This design review concerns a winged helix-turn-helix domain-containing protein from Dysosmobacter, a member of a fold family best known for binding DNA. The binder is an antibody Fv, one heavy-chain and one light-chain variable domain. Every structure and binding outcome here is computed, not measured: plausible, but only a prediction.

Target sequence: GMTHEVSCNGRKVSLTRLEFDLLLMLASHEGQIFSKEELFRAVWGQNCDDTLKVVANTVSNLRKKLTDCGSFIRTTHGGYTFRGKKENDPE

Starting design: VH: QVQLVESGGGLVKPGGSLRLSCAASGFTFSDTDMSWVRQAPGKGLEWVGRIRSKSNNYTTDYAAPVKGRFTFSRDDSKNTLYLQMSSLKTEDTALYYCTTYEKTKSGISEELEYWGQGTLVTVSS VL: DIQMTQSPSSLSASVGDRVTITCRASQSISGGVNWYQQKPGKAPKFLIYAADILKGGVPSRFRGSGSGTDFTLTISSLQPEDFATYYCQQVDDDLETFGQGTKVEIK

This is the structural model for those sequences.
Amino acid sequence: GMTHEVSCNGRKVSLTRLEFDLLLMLASHEGQIFSKEELFRAVWGQNCDDTLKVVANTVSNLRKKLTDCGSFIRTTHGGYTFRGKKENDPE
Amino acid sequence: QVQLVESGGGLVKPGGSLRLSCAASGFTFSDTDMSWVRQAPGKGLEWVGRIRSKSNNYTTDYAAPVKGRFTFSRDDSKNTLYLQMSSLKTEDTALYYCTTYEKTKSGISEELEYWGQGTLVTVSS
Amino acid sequence: DIQMTQSPSSLSASVGDRVTITCRASQSISGGVNWYQQKPGKAPKFLIYAADILKGGVPSRFRGSGSGTDFTLTISSLQPEDFATYYCQQVDDDLETFGQGTKVEIK
Repeated sequence: GMTHEVSCNGRKVSLTRLEFDLLLMLASHEGQIFSKEELFRAVWGQNCDDTLKVVANTVSNLRKKLTDCGSFIRTTHGGYTFRGKKENDPE
Repeated sequence: QVQLVESGGGLVKPGGSLRLSCAASGFTFSDTDMSWVRQAPGKGLEWVGRIRSKSNNYTTDYAAPVKGRFTFSRDDSKNTLYLQMSSLKTEDTALYYCTTYEKTKSGISEELEYWGQGTLVTVSS
Repeated sequence: DIQMTQSPSSLSASVGDRVTITCRASQSISGGVNWYQQKPGKAPKFLIYAADILKGGVPSRFRGSGSGTDFTLTISSLQPEDFATYYCQQVDDDLETFGQGTKVEIK
């Protein structure tokens, strides 16, 4: 299946493929700042002269699904960065 | 080195108009969002608004006190940001800074923000 | 619109003191909080972003923390060069509001 699950404090969370890929990109490079444009290109695969809204909406949905752990995805002026707890592994 | 230089400030009567400029160098201007922040004498910082890069269609957002009276524009060929002010009020008296933050594709691990020195606008009878 | 309320408006402290400045958002935010230091006649100096990440070159006595609505800047051992006005700014949404500032004075 295409189900992508991650753990937040022992709780399993099911994500879409795009949400999972976005989280993985951020979490695997903790501390690195990714612009919305960089995230779009890396996760959606192609660029387009595209709206920042697609990335922001995906981050918003991801934060909602992650509940407590959603705060690990930090907003910067330049984009997004991750600072999380060690138990936030994908499964 | 990144440099932002504001100009165009001066004395203007209430109801008047004034256009500020911010000349930029040392970075790829067309890839960045540009913001205005003001500070009335002896007071705190107040965000005025932001104009986004060309790739984000130059969309703008303004703080409520200036919405409808201030208009941002930019000329990427001249690396220049503009603030057109109209219907000026005494409460618009402030030092106006332009600011930006760097966007790169190199995987920046630190947020880089740059501020100009400001240009003073005085709105007084 | 997200409002950022700083407290206190001013404080007096001695060299070596721990100083805490708070910034409260009018609604919960996801950590898009910057902190700035400003000395008279100067542009603001960027200290902290994403609530708790120190900008390079900023002394480790500065620390940001917080989540949700409550964010703090702490100076663990105040130095003479630290008296200044400090501002928080939220960048969590499209309106990037500042707090009103906290003036730190040395006794």

Numbering runs sequentially along each chain, so it will not match standard antibody schemes.

In the starting model, the heavy chain covers the target's I33 loop, the helix that follows it (K36, E37, E38) and the H77–G78 loop. Heavy-chain K103 forms a salt bridge with target E37, Y101 packs on H77 and G78, and E111 and E113 hydrogen-bond at H77. The light chain covers R63 and the strand from R74 to T76. Its D52 forms salt bridges with target R74 and R83, S30 packs on R63, and the backbone of A50 hydrogen-bonds to R74. This is the first working design.

## Variant 1: the CDR-H3 tip and light-chain D52

The heavy-chain I108→A + S109→I + E110→T + light-chain D52→S substitution is predicted to reduce affinity for the target by a large margin. In the working design, heavy-chain I108 shares a backbone-to-backbone hydrogen bond with target I33, while S109 and E110 only graze that loop. The model finds no reliable placement for the variant, so its new contacts cannot be read. One likely cost is light-chain D52's negative charge, which serine cannot offer to R74 and R83. The working design stays as it was.

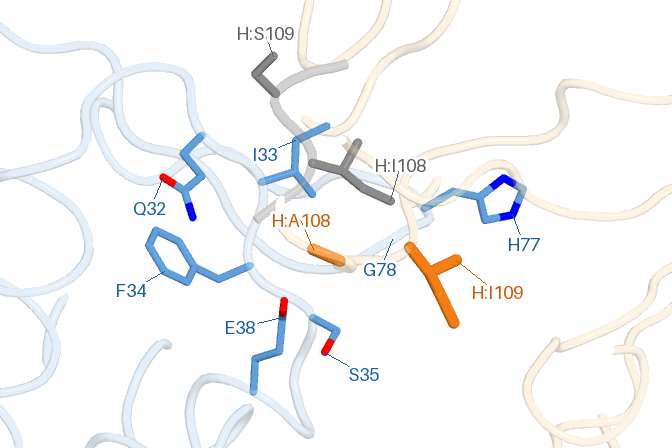
Heavy-chain S109→I and I108→A laid onto the earlier design's pose, near target I33, H77 and G78, with old side chains gray, new ones orange and target residues blue. These views use one predicted model apiece and draw its polar contacts as dashes; the discussion ignores those that don't recur across predictions.

## Variant 2: heavy-chain 107 and light-chain 30

Note on heavy-chain G107→A + light-chain S30→Y: predicted binding goes up. Light-chain S30 packs only on target R63; Y30 also reaches G70 and adds a backbone-to-backbone hydrogen bond with T75. Heavy-chain A107, like G107, makes only slight contact with the loop near Q32. Nearby, K103 moves its salt bridge from E37 to E38, and its side chain hydrogen-bonds to the backbone of I33. Tyrosine's broad aromatic ring probably suits the R63–G70 surface better than small serine, though the two mutations were not separated. Both carry forward.

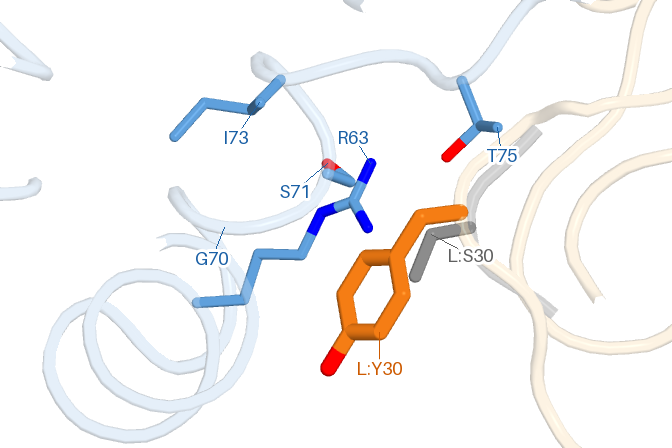
Light-chain S30→Y beside target R63, G70 and T75.

## Variant 3: heavy-chain 56 and 107

The heavy-chain N56→D + A107→P change seems, in the model, to do nothing much. N56 packs on target L52, and D56 keeps that packing but sits close to E37, another negative charge. P107 brushes G31 and Q32 much as A107 does. The lack of new favorable contacts fits a flat result. Neither mutation is carried forward.

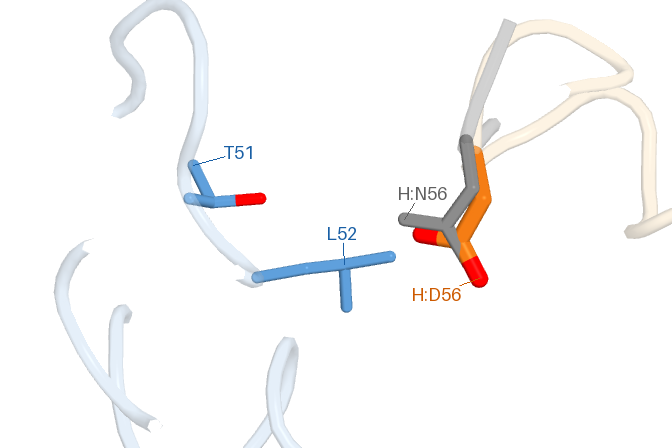
Heavy-chain N56→D beside target T51 and L52.

## Variant 4: four heavy-chain positions

Mutation: heavy-chain R52→F + N57→Y + E111→N + E113→S; predicted binding call: much weakened relative to the working design. F52 keeps R52's packing on target L52, and Y57 gains a hydrogen bond to D49. On the other side, N111 gives up E111's hydrogen bonds to T76 and to the backbone of H77 and G78, and S113 loses E113's hydrogen bond to H77. S109 also loses contacts with G31, Q32 and I33. Shorter S113 probably cannot replace what E113 offers H77, but four mutations share this result. The working design is kept.

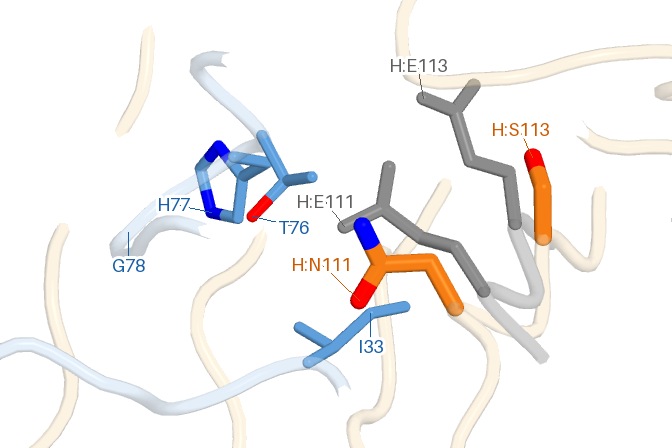
Heavy-chain E111→N and E113→S near target I33, T76, H77 and G78.

## Variant 5: both chains, with light-chain 49 and 52

Per the model, heavy-chain R52→K + S109→G + light-chain Y49→H + D52→F probably lowers affinity for the target, and by a lot. Before the change, heavy-chain S109 hydrogen-bonds to G31 and I33 and packs on Q32, light-chain Y49 lightly touches I33 and T76, and D52 holds its salt bridges with R74 and R83. The variant has no trustworthy pose from which to read replacements. Swapping D52 for an uncharged phenylalanine beside two arginines is a plausible part of the loss. Nothing is carried forward.

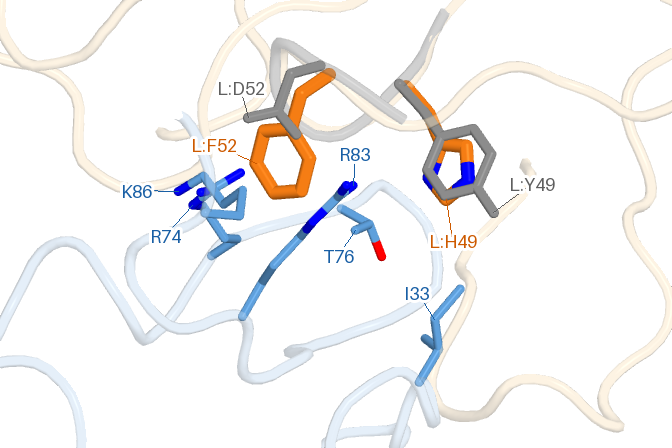
Light-chain D52→F and Y49→H laid onto the earlier design's pose, near target I33, R74 and R83.

## Variant 6: heavy-chain 103 and light-chain 52

The heavy-chain K103→V + light-chain D52→T mutation compromises predicted affinity for the target. V103 still packs on target I33 but loses K103's salt bridge with E38 and its hydrogen bond to the backbone of I33. T52 keeps a hydrogen bond to R74, without the salt bridges to R74 and R83. Both mutations replace a charge that faces its opposite, which probably explains the drop, though not how it divides between them. The working design is unchanged.

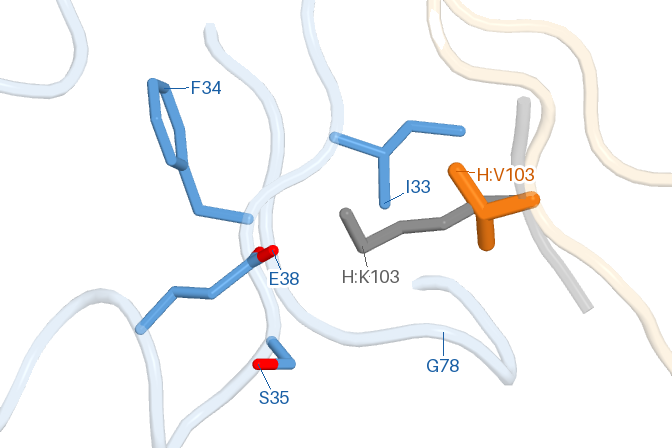
Heavy-chain K103→V near target I33, F34 and E38.

## Variant 7: three heavy-chain positions and light-chain 30

The heavy-chain N56→D + K103→F + A107→E + light-chain Y30→D substitution is predicted to reduce affinity for the target severely. D30 gains a salt bridge with target R63 and a hydrogen bond to S60, but gives up Y30's packing on G70. D56 hydrogen-bonds to S35 while sitting near the like-charged E37, and E107 barely meets Q32. F103 has no steady target contact, so K103's links to I33 and E38 disappear. Losing that positive charge beside E38 may outweigh the gains at R63. The earlier residues all stay.

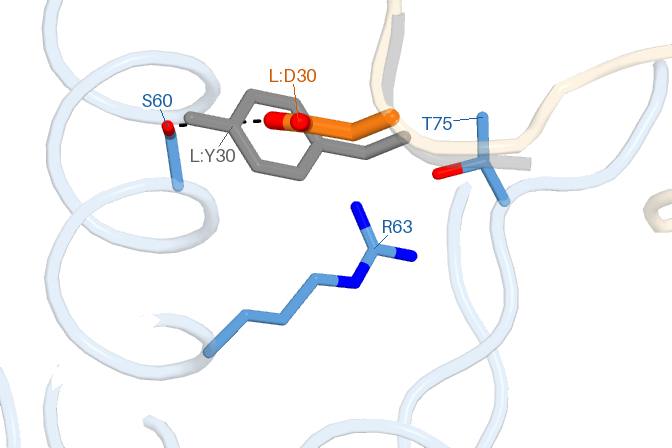
Light-chain Y30→D beside target S60, R63 and T75, with the old binder laid onto the new pose.

## Variant 8: two positions on each chain

Note on heavy-chain Y101→R + S109→L + light-chain D52→S + D92→E: predicted binding goes down. R101 gains a hydrogen bond to target H77 but no longer packs on G78. L109 packs on Q32 without S109's hydrogen bonds to G31 and I33. S52 keeps only a hydrogen bond to R74, while E92 adds a salt bridge with R63 and retains D92's contacts with T75. The new charge pair at R63 probably does not make up for the salt bridges lost at R74 and R83. The working design stands.

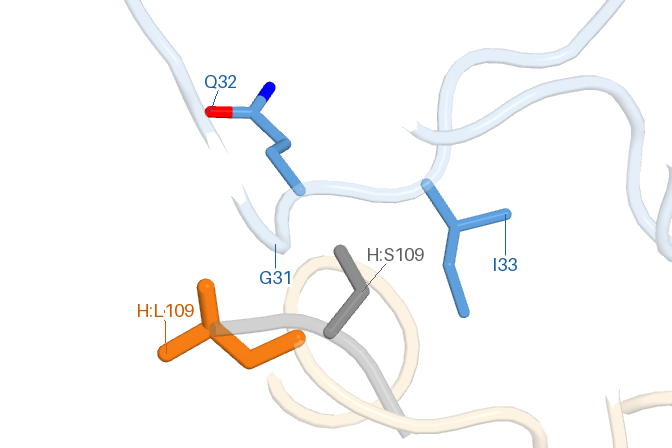
Heavy-chain S109→L beside target G31, Q32 and I33.

## Variant 9: heavy-chain 101 and 110

The heavy-chain Y101→N + E110→G change seems to hurt, with a large predicted loss. Y101 packs on target H77 and G78; N101 reaches only H77. E110 makes just a light contact with I33, and G110 makes none. S109 also loses its hydrogen bonds to G31 and I33. Asparagine is smaller than tyrosine and lacks its aromatic ring, so poorer cover over the H77–G78 loop is a reasonable inference. Y101 and E110 are retained.

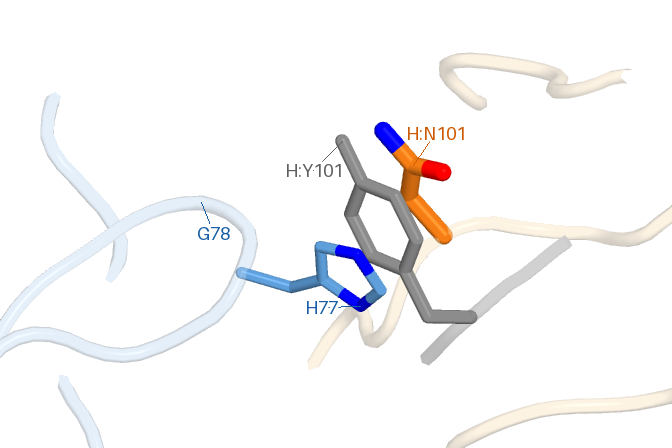
Heavy-chain Y101→N beside target H77 and G78.

## Variant 10: heavy-chain 111 and three light-chain positions

Mutation: heavy-chain E111→H + light-chain Y30→D + G32→Y + Y49→W; predicted binding call: far weaker relative to the working design. The residues being replaced include E111, which hydrogen-bonds at T76, H77 and G78, and Y30, which packs on R63 and G70. Light-chain G32 and Y49 have only slight contacts, with T75 and with I33 and T76 respectively. The modelled complex is too uncertain to show what the new side chains do. Bulky Y32 may crowd the surface near T75, but no single mutation can be blamed. None is carried forward.

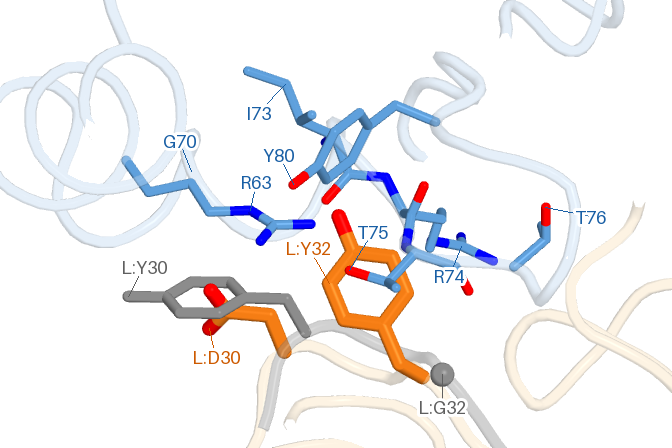
Light-chain Y30→D and G32→Y laid onto the earlier design's pose, near target R63, G70 and T75.

## Variant 11: light-chain 31 and 50

Per the model, light-chain G31→E + A50→Y probably lowers affinity for the target by a large margin. G31 lies lightly against target R74 and T75, and the backbone of A50 hydrogen-bonds to R74. With the variant's position unresolved, the fate of these contacts is unknown. Both mutations put a much larger side chain where a small one sat close to the strand, so crowding is a fair guess. G31 and A50 remain.

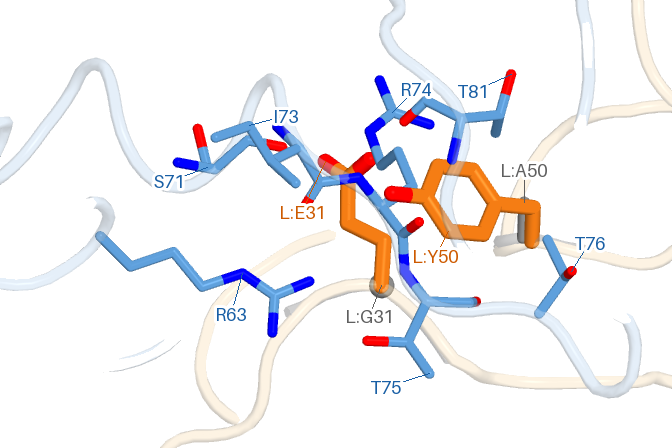
Light-chain A50→Y and G31→E laid onto the earlier design's pose, near target R63, R74 and T75.

## Variant 12: heavy-chain 101 and 106

The heavy-chain Y101→R + S106→G mutation compromises predicted affinity for the target. R101 hydrogen-bonds to and packs on target H77, but Y101's packing on G78 is gone. G106 touches Q32 as lightly as S106 did. Elsewhere, heavy-chain E113 loses its hydrogen bond to H77, and light-chain E96 loses its packing there. An arginine probably does not replace the tyrosine's aromatic surface, even with a new hydrogen bond. The working design keeps Y101 and S106.

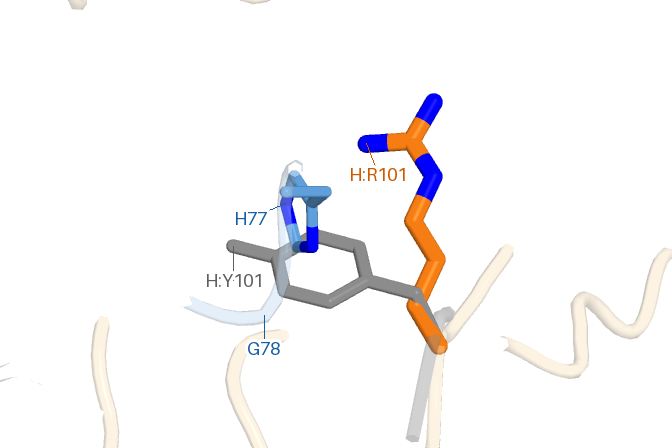
Heavy-chain Y101→R beside target H77 and G78.

## Variant 13: heavy-chain 56 and 111, light-chain 30 and 32

The heavy-chain N56→Q + E111→L + light-chain Y30→R + G32→S substitution is predicted to enhance affinity for the target. S32 hydrogen-bonds to the backbone of target T75 and packs on it, where G32 barely made contact. Q56 swaps packing on L52 for a hydrogen bond to K36. L111 gives up E111's hydrogen bonds and rests lightly near I33 and H77, while R30 packs on R63, G70 and S71 despite the like charge of R63. Small, polar S32 probably helps, but the contacts do not explain the whole gain. All four mutations enter the working design.

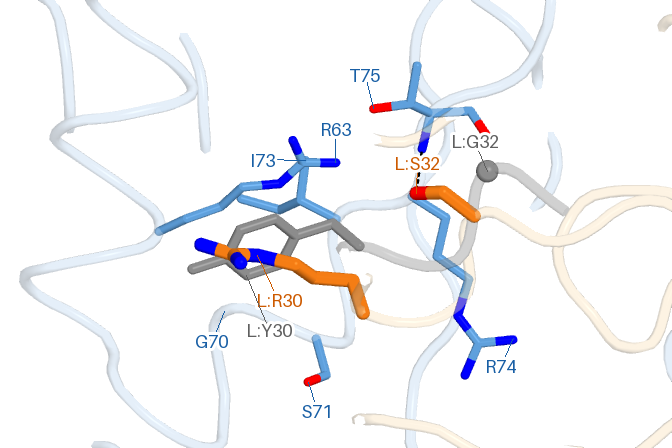
Light-chain Y30→R and G32→S near target R63, G70 and T75.

## Variant 14: heavy-chain 107 and light-chain 30

Note on heavy-chain A107→P + light-chain R30→Y: predicted binding goes up again. Y30 keeps R30's packing on target R63, G70 and S71 without placing a second positive charge beside R63, a likely advantage. P107 lightly touches E30, G31 and Q32. S109 regains its backbone-to-backbone hydrogen bond with G31 and its packing on Q32, while Q56 loses its hydrogen bond to K36. The two mutations are not separated, and both carry forward.

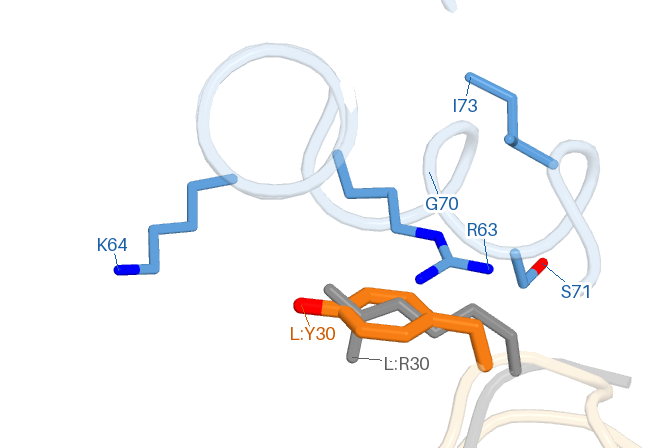
Light-chain R30→Y beside target R63, G70 and S71.

## Variant 15: heavy-chain 103 and 108

The heavy-chain K103→V + I108→V change seems to do nothing in the predictions. V103 keeps packing on target I33 but loses K103's salt bridge with E38, and V108 loses I108's packing on G31. This time heavy-chain K105 forms a salt bridge with E38 and hydrogen-bonds to the backbone of I33. That substitute positive charge probably offsets the loss of K103. The working design keeps K103 and I108.

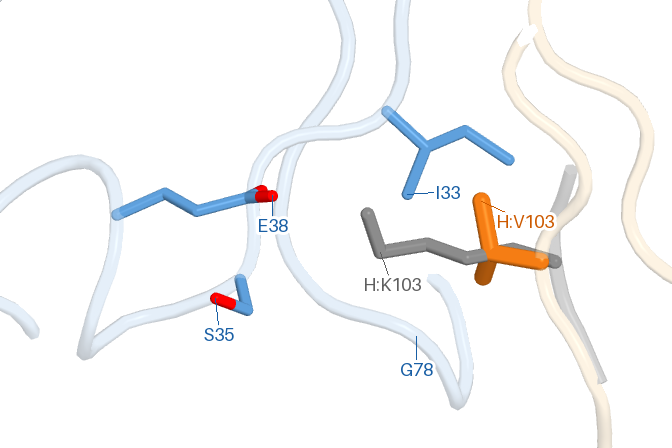
Heavy-chain K103→V near target I33, S35 and E38.

## The resulting design

The best design overall is the one reached with heavy-chain P107 and light-chain Y30. It is predicted to bind far better than the start, from which it differs by heavy-chain N56→Q, G107→P and E111→L, and light-chain S30→Y and G32→S.

Final design: VH: QVQLVESGGGLVKPGGSLRLSCAASGFTFSDTDMSWVRQAPGKGLEWVGRIRSKSQNYTTDYAAPVKGRFTFSRDDSKNTLYLQMSSLKTEDTALYYCTTYEKTKSPISELLEYWGQGTLVTVSS VL: DIQMTQSPSSLSASVGDRVTITCRASQSIYGSVNWYQQKPGKAPKFLIYAADILKGGVPSRFRGSGSGTDFTLTISSLQPEDFATYYCQQVDDDLETFGQGTKVEIK

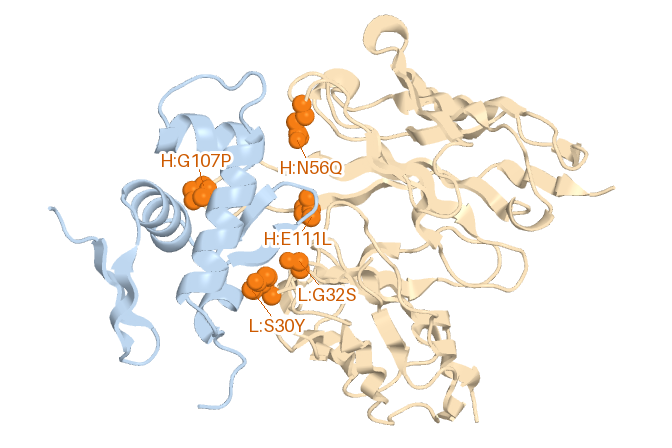
The whole final complex, target pale blue and binder pale orange, with the side chains that differ from the start shown as orange spheres.

## What this target wants from a binder

The predictions favor a light chain that matches the target's basic patch. Position 52 should stay acidic, facing R74 and R83: serine, threonine and phenylalanine there all appear in weakened variants, though never alone. Position 30 favors tyrosine over R63, G70 and S71. Arginine is workable, while aspartate appears only in sharply weakened combinations. Position 32 suits small, polar serine by T75, and bulk at 31, 32 or 50 is a risk.

On the heavy chain, Y101 should remain aromatic over H77 and G78, since arginine and asparagine both accompany losses. E113 is worth keeping for its hydrogen bond to H77. A positive charge should face E38, from K103 or, failing that, K105. S109 is best left small and polar by G31 and I33; isoleucine, glycine and leucine all appear in weakened variants. Leucine at 111, glutamine at 56 and proline at 107 are all compatible with the best design, but their separate contributions remain unknown.